Biochemist: The target is a bacterial arsenate reductase: MTQATIYHNPRCSKSRKTLQILQDQGISIHEIRYLETPPTRDELGALCQAMAIEPQQLIRTGESLFKELGLSITDPKSRIEWLSILVDNPKLIERPIVRVCEQVVIGRPPEKVLSIL

The starting antibody Fv, numbered sequentially along each chain, is: VH: DVQLQESGPSLVKPSQTLSLTCSVTGDSVSNGRWSWIRKFPGNRLEYMGFVNINGETTYNPSLKSRISITRDTSKNQYYLDLNSVTTEDTATYYCANSARGYWGQGTLVTVSA VL: DIVLTQSPATLSVTPGNSVSLSCRASQSIDFFLHWYQQKSHESPRLLIKYESTLDSGIPSRFSGSGSGTDFTLSINSVETEDFGMYFCQQSFGKSGTFGGGTKLEIK

Co-folded model of the target and the binder:
């Protein structure tokens, strides 16, 4: 039975639209409210690996918290350091993240999720 | 090569229950959203309702008191029951997974005394 | 209830010319608008999903556009196999609805 895991922010319109697309498809949905229950570092690392991206590419650099922490994506930080920053500051995580089996996408635009169904 | 096939009576008397079966091959009715849609004379389409992966149903409010959609995952079939039919329920009935573009051939059901 | 109003009811075109079909929603449905084609004695065929995304195997001469309440299906260089009925359908509400259809016929 096919299941999609969505790392969801109900206050984000693209996250809500992505969720509704999954509902339209009738797929089983496991919703994670990642701002309340952040993913583990290993979990987030696996998501990045499945998308073939570095953790820096998952950062919402326009978020005020990014500036408040004094961060720059060019900082000489390790992969593990970047993952730890995102886990500790989940508002910085780009959303929604959707996983179906081994495939992961960011629902930006929301209809991109159709490519992994 | 997903295929849907409607089956059931072509003639139903007023006040009776219209019962149709959709047989699905190439996919499982336990996966996705499986719906019933009908086309009236004059080419108007009506979305009747669906059953989801978890067995939950959603119905068109205009039909809510009369419609039931169920499924049998062991037979890979899902069903339409429409109660208390009138001649206005004469239509071609389709089973579909419309989000994925899968449709049956359609079956004409005439409601007549 | 979300009402979808399609216009024109009938559109006559010479093959090779381009056409646009309109669907207007009674309230904003965001991008949750889909387009179907139905030829005589055939089942509906999904063309466009979510406003502008072509379904698999649909020719690129079909395209969708629009915003919130106003949606357009465009067919560039109509071919003889394109004649038939076209319906819009929304999935924004809990129960979907279809528009009344546009008949595309040969001029």
């Amino acid at each position: 039975m096919t299941q999609a895991t969505i790392y969801h922010n109900p206050r984000c319109s693209k996250s809500r639209k992505t969720l509704q697309i999954l509902q339209d498809q009738g797929i089983s949905i496991h919703e994670i409210r990642y701002l309340e229950t952040p993913p583990t570092r290993d979990e987030l690392g696996a998501l990045c690996q499945a998308m073939a991206i570095e953790p820096q590419q998952l950062i919402r650099t326009g978020e005020s918290l990014f500036k408040e922490l004094g961060l720059s994506i060019t900082d000489p930080k390790s992969r593990i350091e970047w993952l730890s920053i995102l886990v500790d500051n989940p508002k910085l995580i780009e959303r929604p993240i959707v996983r179906v089996c081994e495939q992961v996408v960011i629902g930006r635009p929301p209809e991109k999720v159709l490519s992994i169904l | 090569d997903v295929q849907l096939q409607e089956s059931g009576p072509s003639l139903v008397k007023p006040s009776q229950t219209l019962s149709l079966t959709c047989s699905v091959t190439g996919d499982s009715v336990s996966n996705g959203r499986w719906s019933w849609i009908r086309k009236f004379p004059g080419n108007r389409l009506e979305y009747m309702g669906f059953v989801n992966i978890n067995g939950e149903t959603t119905y068109n409010p205009s039909l809510k008191s009369r419609i039931s959609i169920t499924r049998d995952t062991s037979k890979n079939q899902y069903y339409l029951d429409l109660n208390s039919v009138t001649t206005e329920d004469t239509a071609t009935y389709y089973c579909a997974n419309s989000a994925r573009g899968y449709w049956g051939q359609g079956t004409l059901v005439t409601v007549s005394a | 209830d979300i009402v979808l109003t399609q216009s024109p009811a009938t559109l006559s075109v010479t093959p090779g010319n381009s056409v646009s079909l309109s669907c207007r929603a009674s309230q904003s449905i965001d991008f949750f608008l889909h387009w179907y084609q139905q030829k005589s004695h055939e089942s509906p065929r999904l063309l466009i999903k979510y406003e502008s995304t072509l379904d698999s195997g649909i020719p690129s001469r079909f395209s969708g556009s629009g915003s919130g309440t106003d949606f357009t299906l465009s067919i560039n260089s109509v071919e003889t196999e394109d004649f038939g009925m076209y319906f819009c359908q929304q999935s924004f509400g809990k129960s979907g609805t279809f528009g009344g259809g546009t008949k595309l016929e040969i001029k």

Structural biologist: All the structures and binding effects here are predictions from computer models, not measurements.

Biochemist: What does H:A99L in CDR-H3 do? The alanine only grazes target Asp24 and Gln25.

Structural biologist: It ranks worse, so the starting sequence remains the working design. The leucine finds no lasting contact with the target, and the contacts alone don't explain the loss.

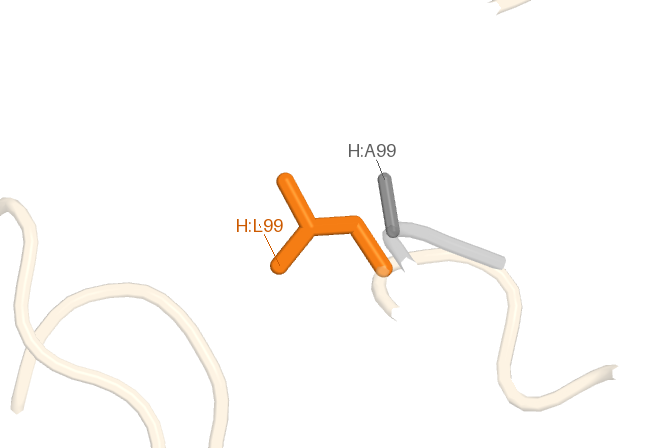
H:A99L, with the old binder laid onto the new pose and no target residue near enough to draw; close-ups show the old side chain gray, the new orange and target residues blue. These views use one predicted model apiece and draw its polar contacts as dashes; the discussion ignores those that don't recur across predictions.

Biochemist: Next come H:G32D and L:F32L together. The CDR-H1 glycine makes a backbone-to-backbone hydrogen bond with target Gly26, and the CDR-L1 phenylalanine rests against target Lys17 and Gln20.

Structural biologist: The pair is predicted to be severely damaging, with no reliable placement on the target. Aspartate may crowd the close backbone approach, or leucine may cover less of the helix than the ring does. Either could be responsible.

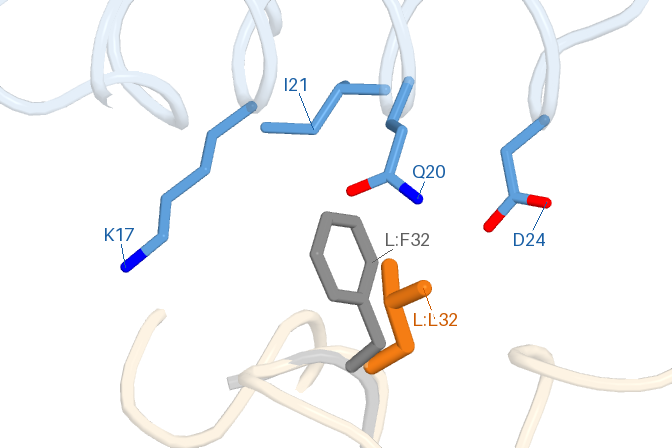
L:F32L with target Lys17, Gln20, Ile21 and Asp24.

Biochemist: And L:Y50K in CDR-L2? That tyrosine lies against target Ile21 and Leu114 and hydrogen-bonds to target Asp24.

Structural biologist: This candidate ranks far worse, and its pose is uncertain. Lysine could in principle pair with the aspartate, but it probably cannot replace a rigid ring that covers two hydrophobic residues while positioning a hydroxyl.

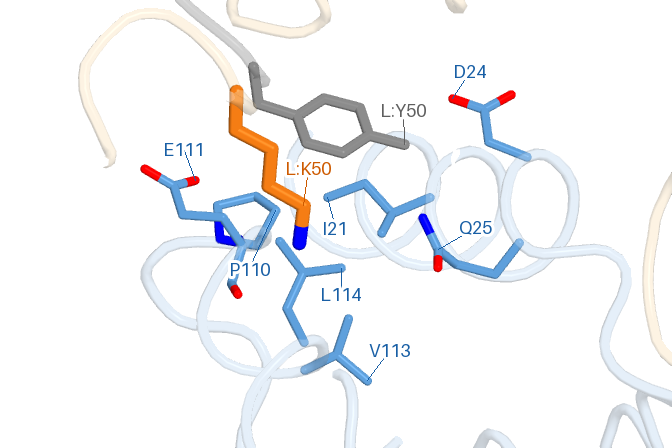
L:Y50K laid onto the earlier design's pose, with target residues including Ile21, Asp24 and Leu114.

Biochemist: What about L:S91L in CDR-L3? The serine hydrogen-bonds to target Asp24 and, through its backbone, to target Gln20.

Structural biologist: It is predicted to be very damaging, and no trustworthy complex emerges. Leucine removes the hydroxyl and puts greasy bulk beside a carboxylate, so this spot likely needs something small and polar.

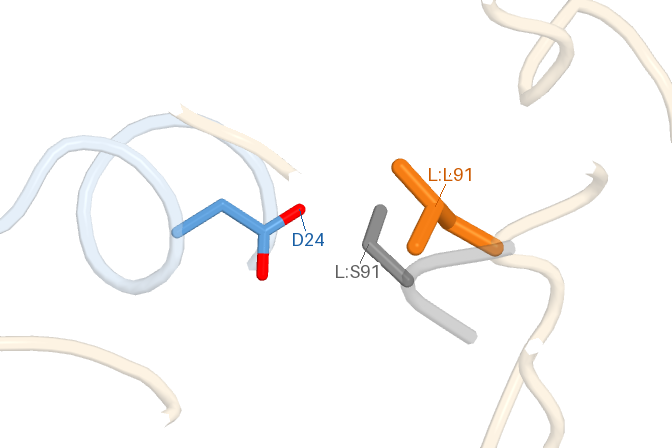
L:S91L with target Asp24.

Biochemist: In CDR-L1, L:F31M replaces a ring that touches target Lys17, Ile21 and Pro110.

Structural biologist: That ranks better and becomes the working design. The methionine settles against target Pro110 and Glu111. A flexible, unbranched side chain may follow the surface of that helix more easily than a ring.

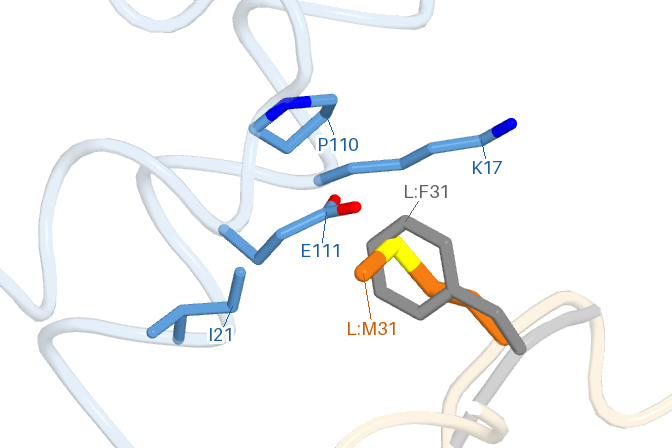
L:F31M with target Lys17, Ile21, Pro110 and Glu111.

Biochemist: How does H:R100L with L:Y50Q fare? The CDR-H3 arginine just brushes target Gln25. The tyrosine now lies against target Ile21, Asp24 and Leu114, keeping its hydrogen bond.

Structural biologist: Far worse than the working design, with no dependable pose. Glutamine can hydrogen-bond but has no aromatic face. I suspect the lost tyrosine, though the arginine change may contribute.

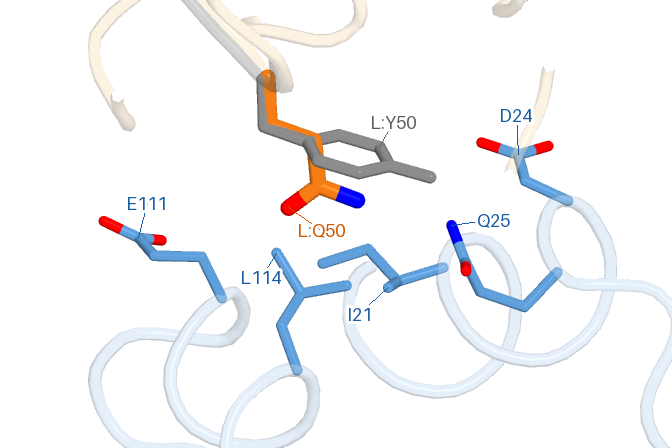
L:Y50Q laid onto the earlier design's pose, with target residues including Ile21, Asp24 and Leu114.

Biochemist: Then L:Y50V with L:F92H. The tyrosine has those same contacts, and the CDR-L3 phenylalanine's backbone hydrogen-bonds to target Gln20.

Structural biologist: Together they are predicted to be highly damaging, and the binding geometry is unresolved. Valine is hydrophobic, but short and unable to bond to target Asp24 through its side chain. The histidine's share is unknown.

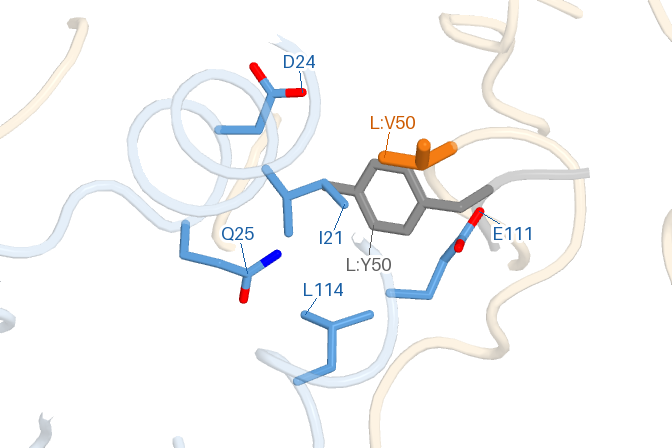
L:Y50V with target residues including Ile21, Asp24 and Leu114.

Biochemist: And H:S30G with L:Y50N? The CDR-H1 serine skims target Met1, while the tyrosine bridges target Ile21, Asp24 and Leu114.

Structural biologist: The candidate ranks far worse and cannot be placed with confidence. Glycine might loosen its loop, but lysine, glutamine, valine and asparagine at L:50 all accompany large losses. Only lysine appears alone, yet the pattern suggests a need for both ring and hydroxyl.

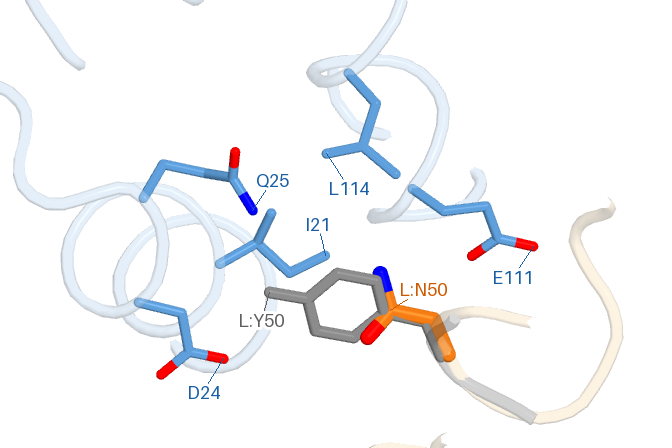
L:Y50N laid onto the earlier design's pose, with target residues including Ile21, Asp24 and Leu114.

Biochemist: Now H:A99L is paired with L:G93E. Here the alanine touches target Gln25, and the CDR-L3 glycine has no consistent target contact.

Structural biologist: The combination is predicted to be advantageous, and both changes enter the working design. The leucine sits against target Asp24, while the glutamate makes no lasting contact. H:A99L alone ranks worse in the starting sequence, so its effect may depend on L:G93E or L:Met31. Neither change can be credited separately.

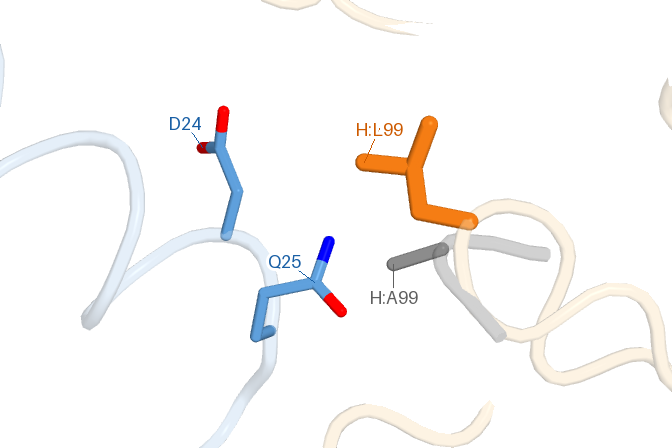
H:A99L with target Asp24 and Gln25.

Biochemist: What happens with L:F92N alone? The phenylalanine's contact is that backbone hydrogen bond to target Gln20.

Structural biologist: It ranks worse. The asparagine no longer holds the bond, although it has the same backbone groups. The ring may help shape CDR-L3 so that its backbone meets the target.

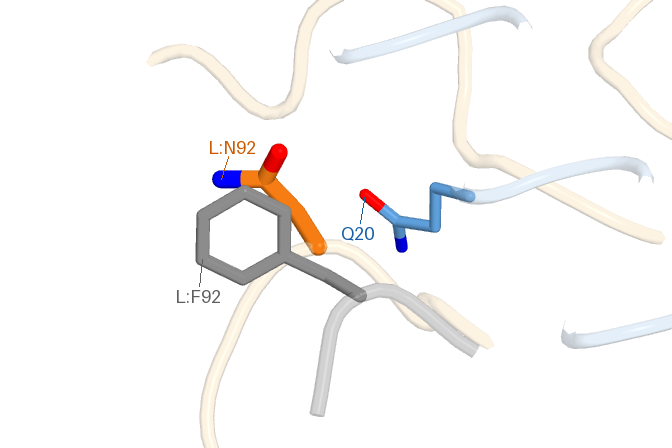
L:F92N with target Gln20.

Biochemist: Take H:I53L with L:F32I. The CDR-H2 isoleucine rests on target Ser28, and the phenylalanine on target Lys17 and Gln20.

Structural biologist: Conservative as they look, they are predicted to be badly damaging, leaving the pose in doubt. Both candidates that swap L:Phe32 for an aliphatic residue lose heavily, which hints that its flat face matters. Each carries a second change, however.

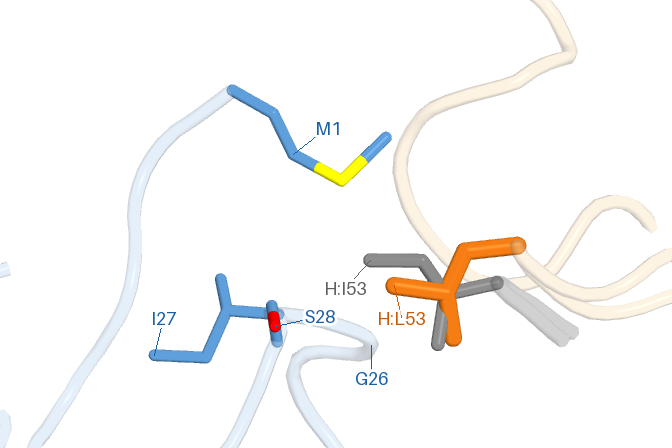
H:I53L with target Met1, Gly26, Ile27 and Ser28.

Biochemist: And H:R100L by itself, given the arginine's glancing contact with target Gln25?

Structural biologist: The ranking is worse. Leucine grazes the same residue, so the contacts offer no explanation. Arginine may support its loop or provide useful charge near target Asp24.

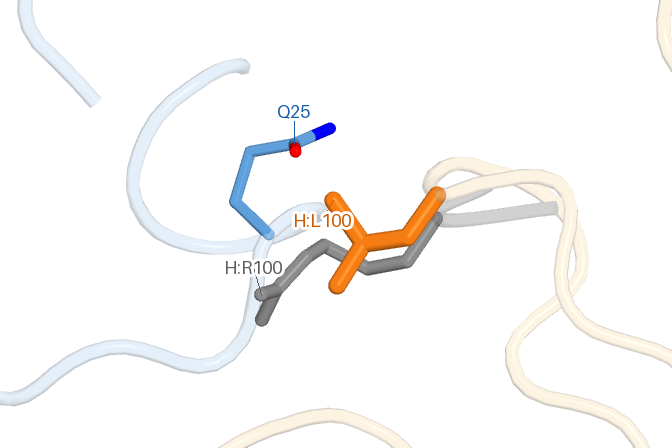
H:R100L with target Gln25.

Biochemist: How about H:I53V with L:T53V? The isoleucine touches target Ser28, and the CDR-L2 threonine touches target Leu114.

Structural biologist: This pair ranks better, and the working design takes both. H:Val53 meets target Gly26 and Ser28, and L:Val53 meets target Glu111 and Leu114. The shorter heavy-chain residue may fit closer, and trading threonine's hydroxyl for a methyl plausibly suits a leucine neighbor. Their contributions can't be separated.

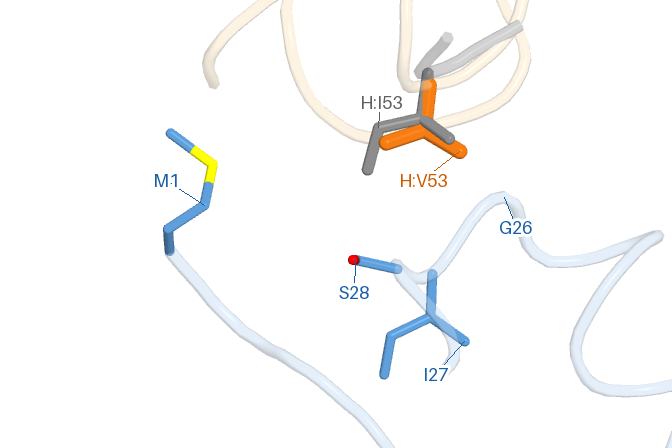
H:I53V with target Met1, Gly26, Ile27 and Ser28.

Biochemist: L:S95V alters a CDR-L3 serine with no regular target contact. What follows?

Structural biologist: It is predicted to be tolerated, ranking about level, and is not kept. The valine also stays clear of the target, which probably explains the indifference.

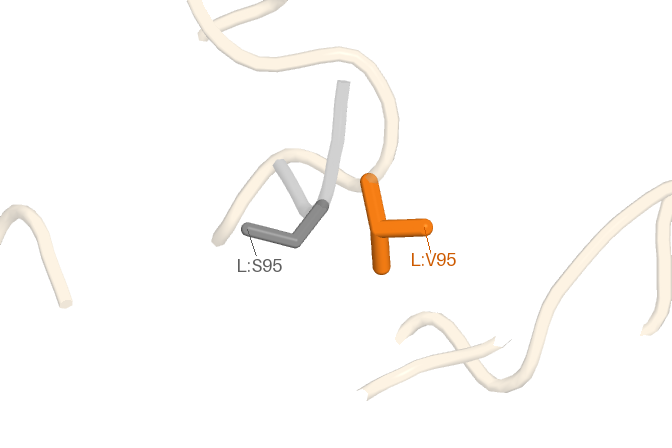
L:S95V, with no target residue near enough to draw.

Biochemist: What of H:S98A in CDR-H3 with L:I29V in CDR-L1? Neither original residue consistently reaches the target.

Structural biologist: The ranking is essentially unchanged, so the working design stands. Neither replacement engages the target, and the loops seem to absorb these small trims.

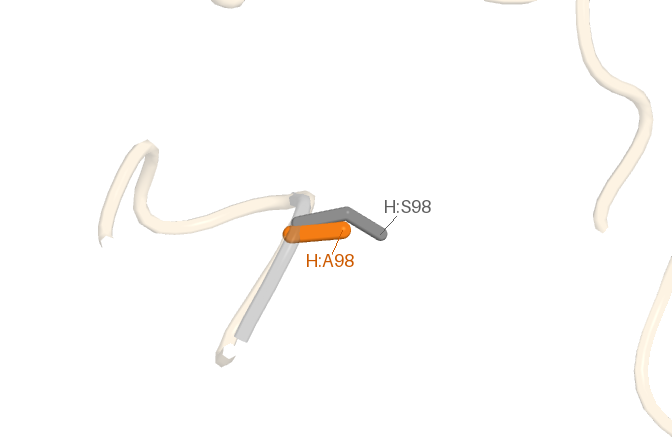
H:S98A, with no target residue near enough to draw.

Biochemist: And L:D55Q in CDR-L2, where the aspartate has no stable target contact?

Structural biologist: It is predicted to be tolerated, with no real gain, and is left out. The glutamine makes no lasting contact either. Framework residue L:Lys49 gains a hydrogen bond to target Gln25, so an extra bond need not lift the ranking.

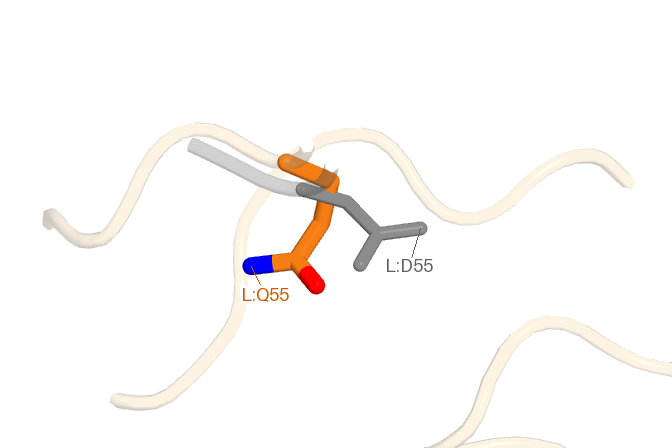
L:D55Q, with no target residue near enough to draw.

Biochemist: Which design is best overall?

Structural biologist: The one carrying H:I53V, H:A99L, L:F31M, L:T53V and L:G93E. It ranks far better than the start, with a confidently predicted interface. Its sequence is: VH: DVQLQESGPSLVKPSQTLSLTCSVTGDSVSNGRWSWIRKFPGNRLEYMGFVNVNGETTYNPSLKSRISITRDTSKNQYYLDLNSVTTEDTATYYCANSLRGYWGQGTLVTVSA VL: DIVLTQSPATLSVTPGNSVSLSCRASQSIDMFLHWYQQKSHESPRLLIKYESVLDSGIPSRFSGSGSGTDFTLSINSVETEDFGMYFCQQSFEKSGTFGGGTKLEIK

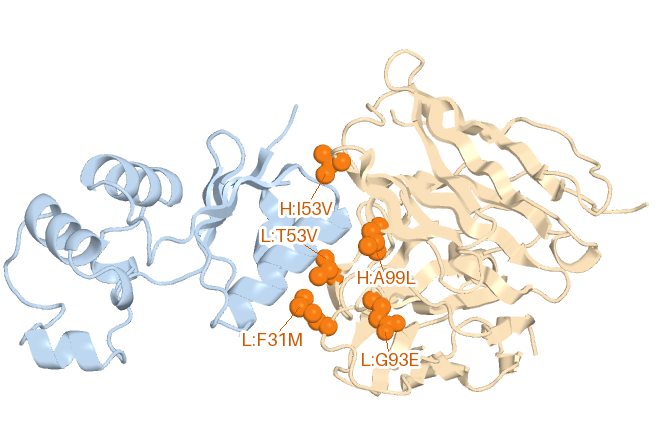
The whole final complex, with the target pale blue, the binder pale orange and side chains that differ from the start as orange spheres.

Biochemist: So what does this target want from a binder?

Structural biologist: The predictions favor surrounding target Asp24 with polar partners: a salt bridge from H:Arg33 and hydrogen bonds from the small L:Ser91 and from L:Tyr50. In the final model, that tyrosine also bonds to target Gln25 and covers target Ile21 and Leu114. Along the same helix, L:Asp30 pairs with target Lys17, L:Phe32 lies against target Lys17 and Gln20, and the backbones of L:Ser91 and L:Phe92 bond to target Gln20. H:Gly32 meets target Gly26 backbone to backbone. The salt bridges are never varied, so their importance is inferred from the structure.

Around that core, the predictions favor flexible methionine at L:31, which finally touches target Lys17, Ile21, Pro110 and Glu111. They also favor two pairs: valines at H:53 and L:53, and H:Leu99 with L:Glu93. They argue against replacing L:Tyr50, adding bulk at L:91, or putting asparagine at L:92 or leucine at H:100. With less certainty, they also disfavor losing the ring of L:Phe32 or giving H:Gly32 an acidic side chain.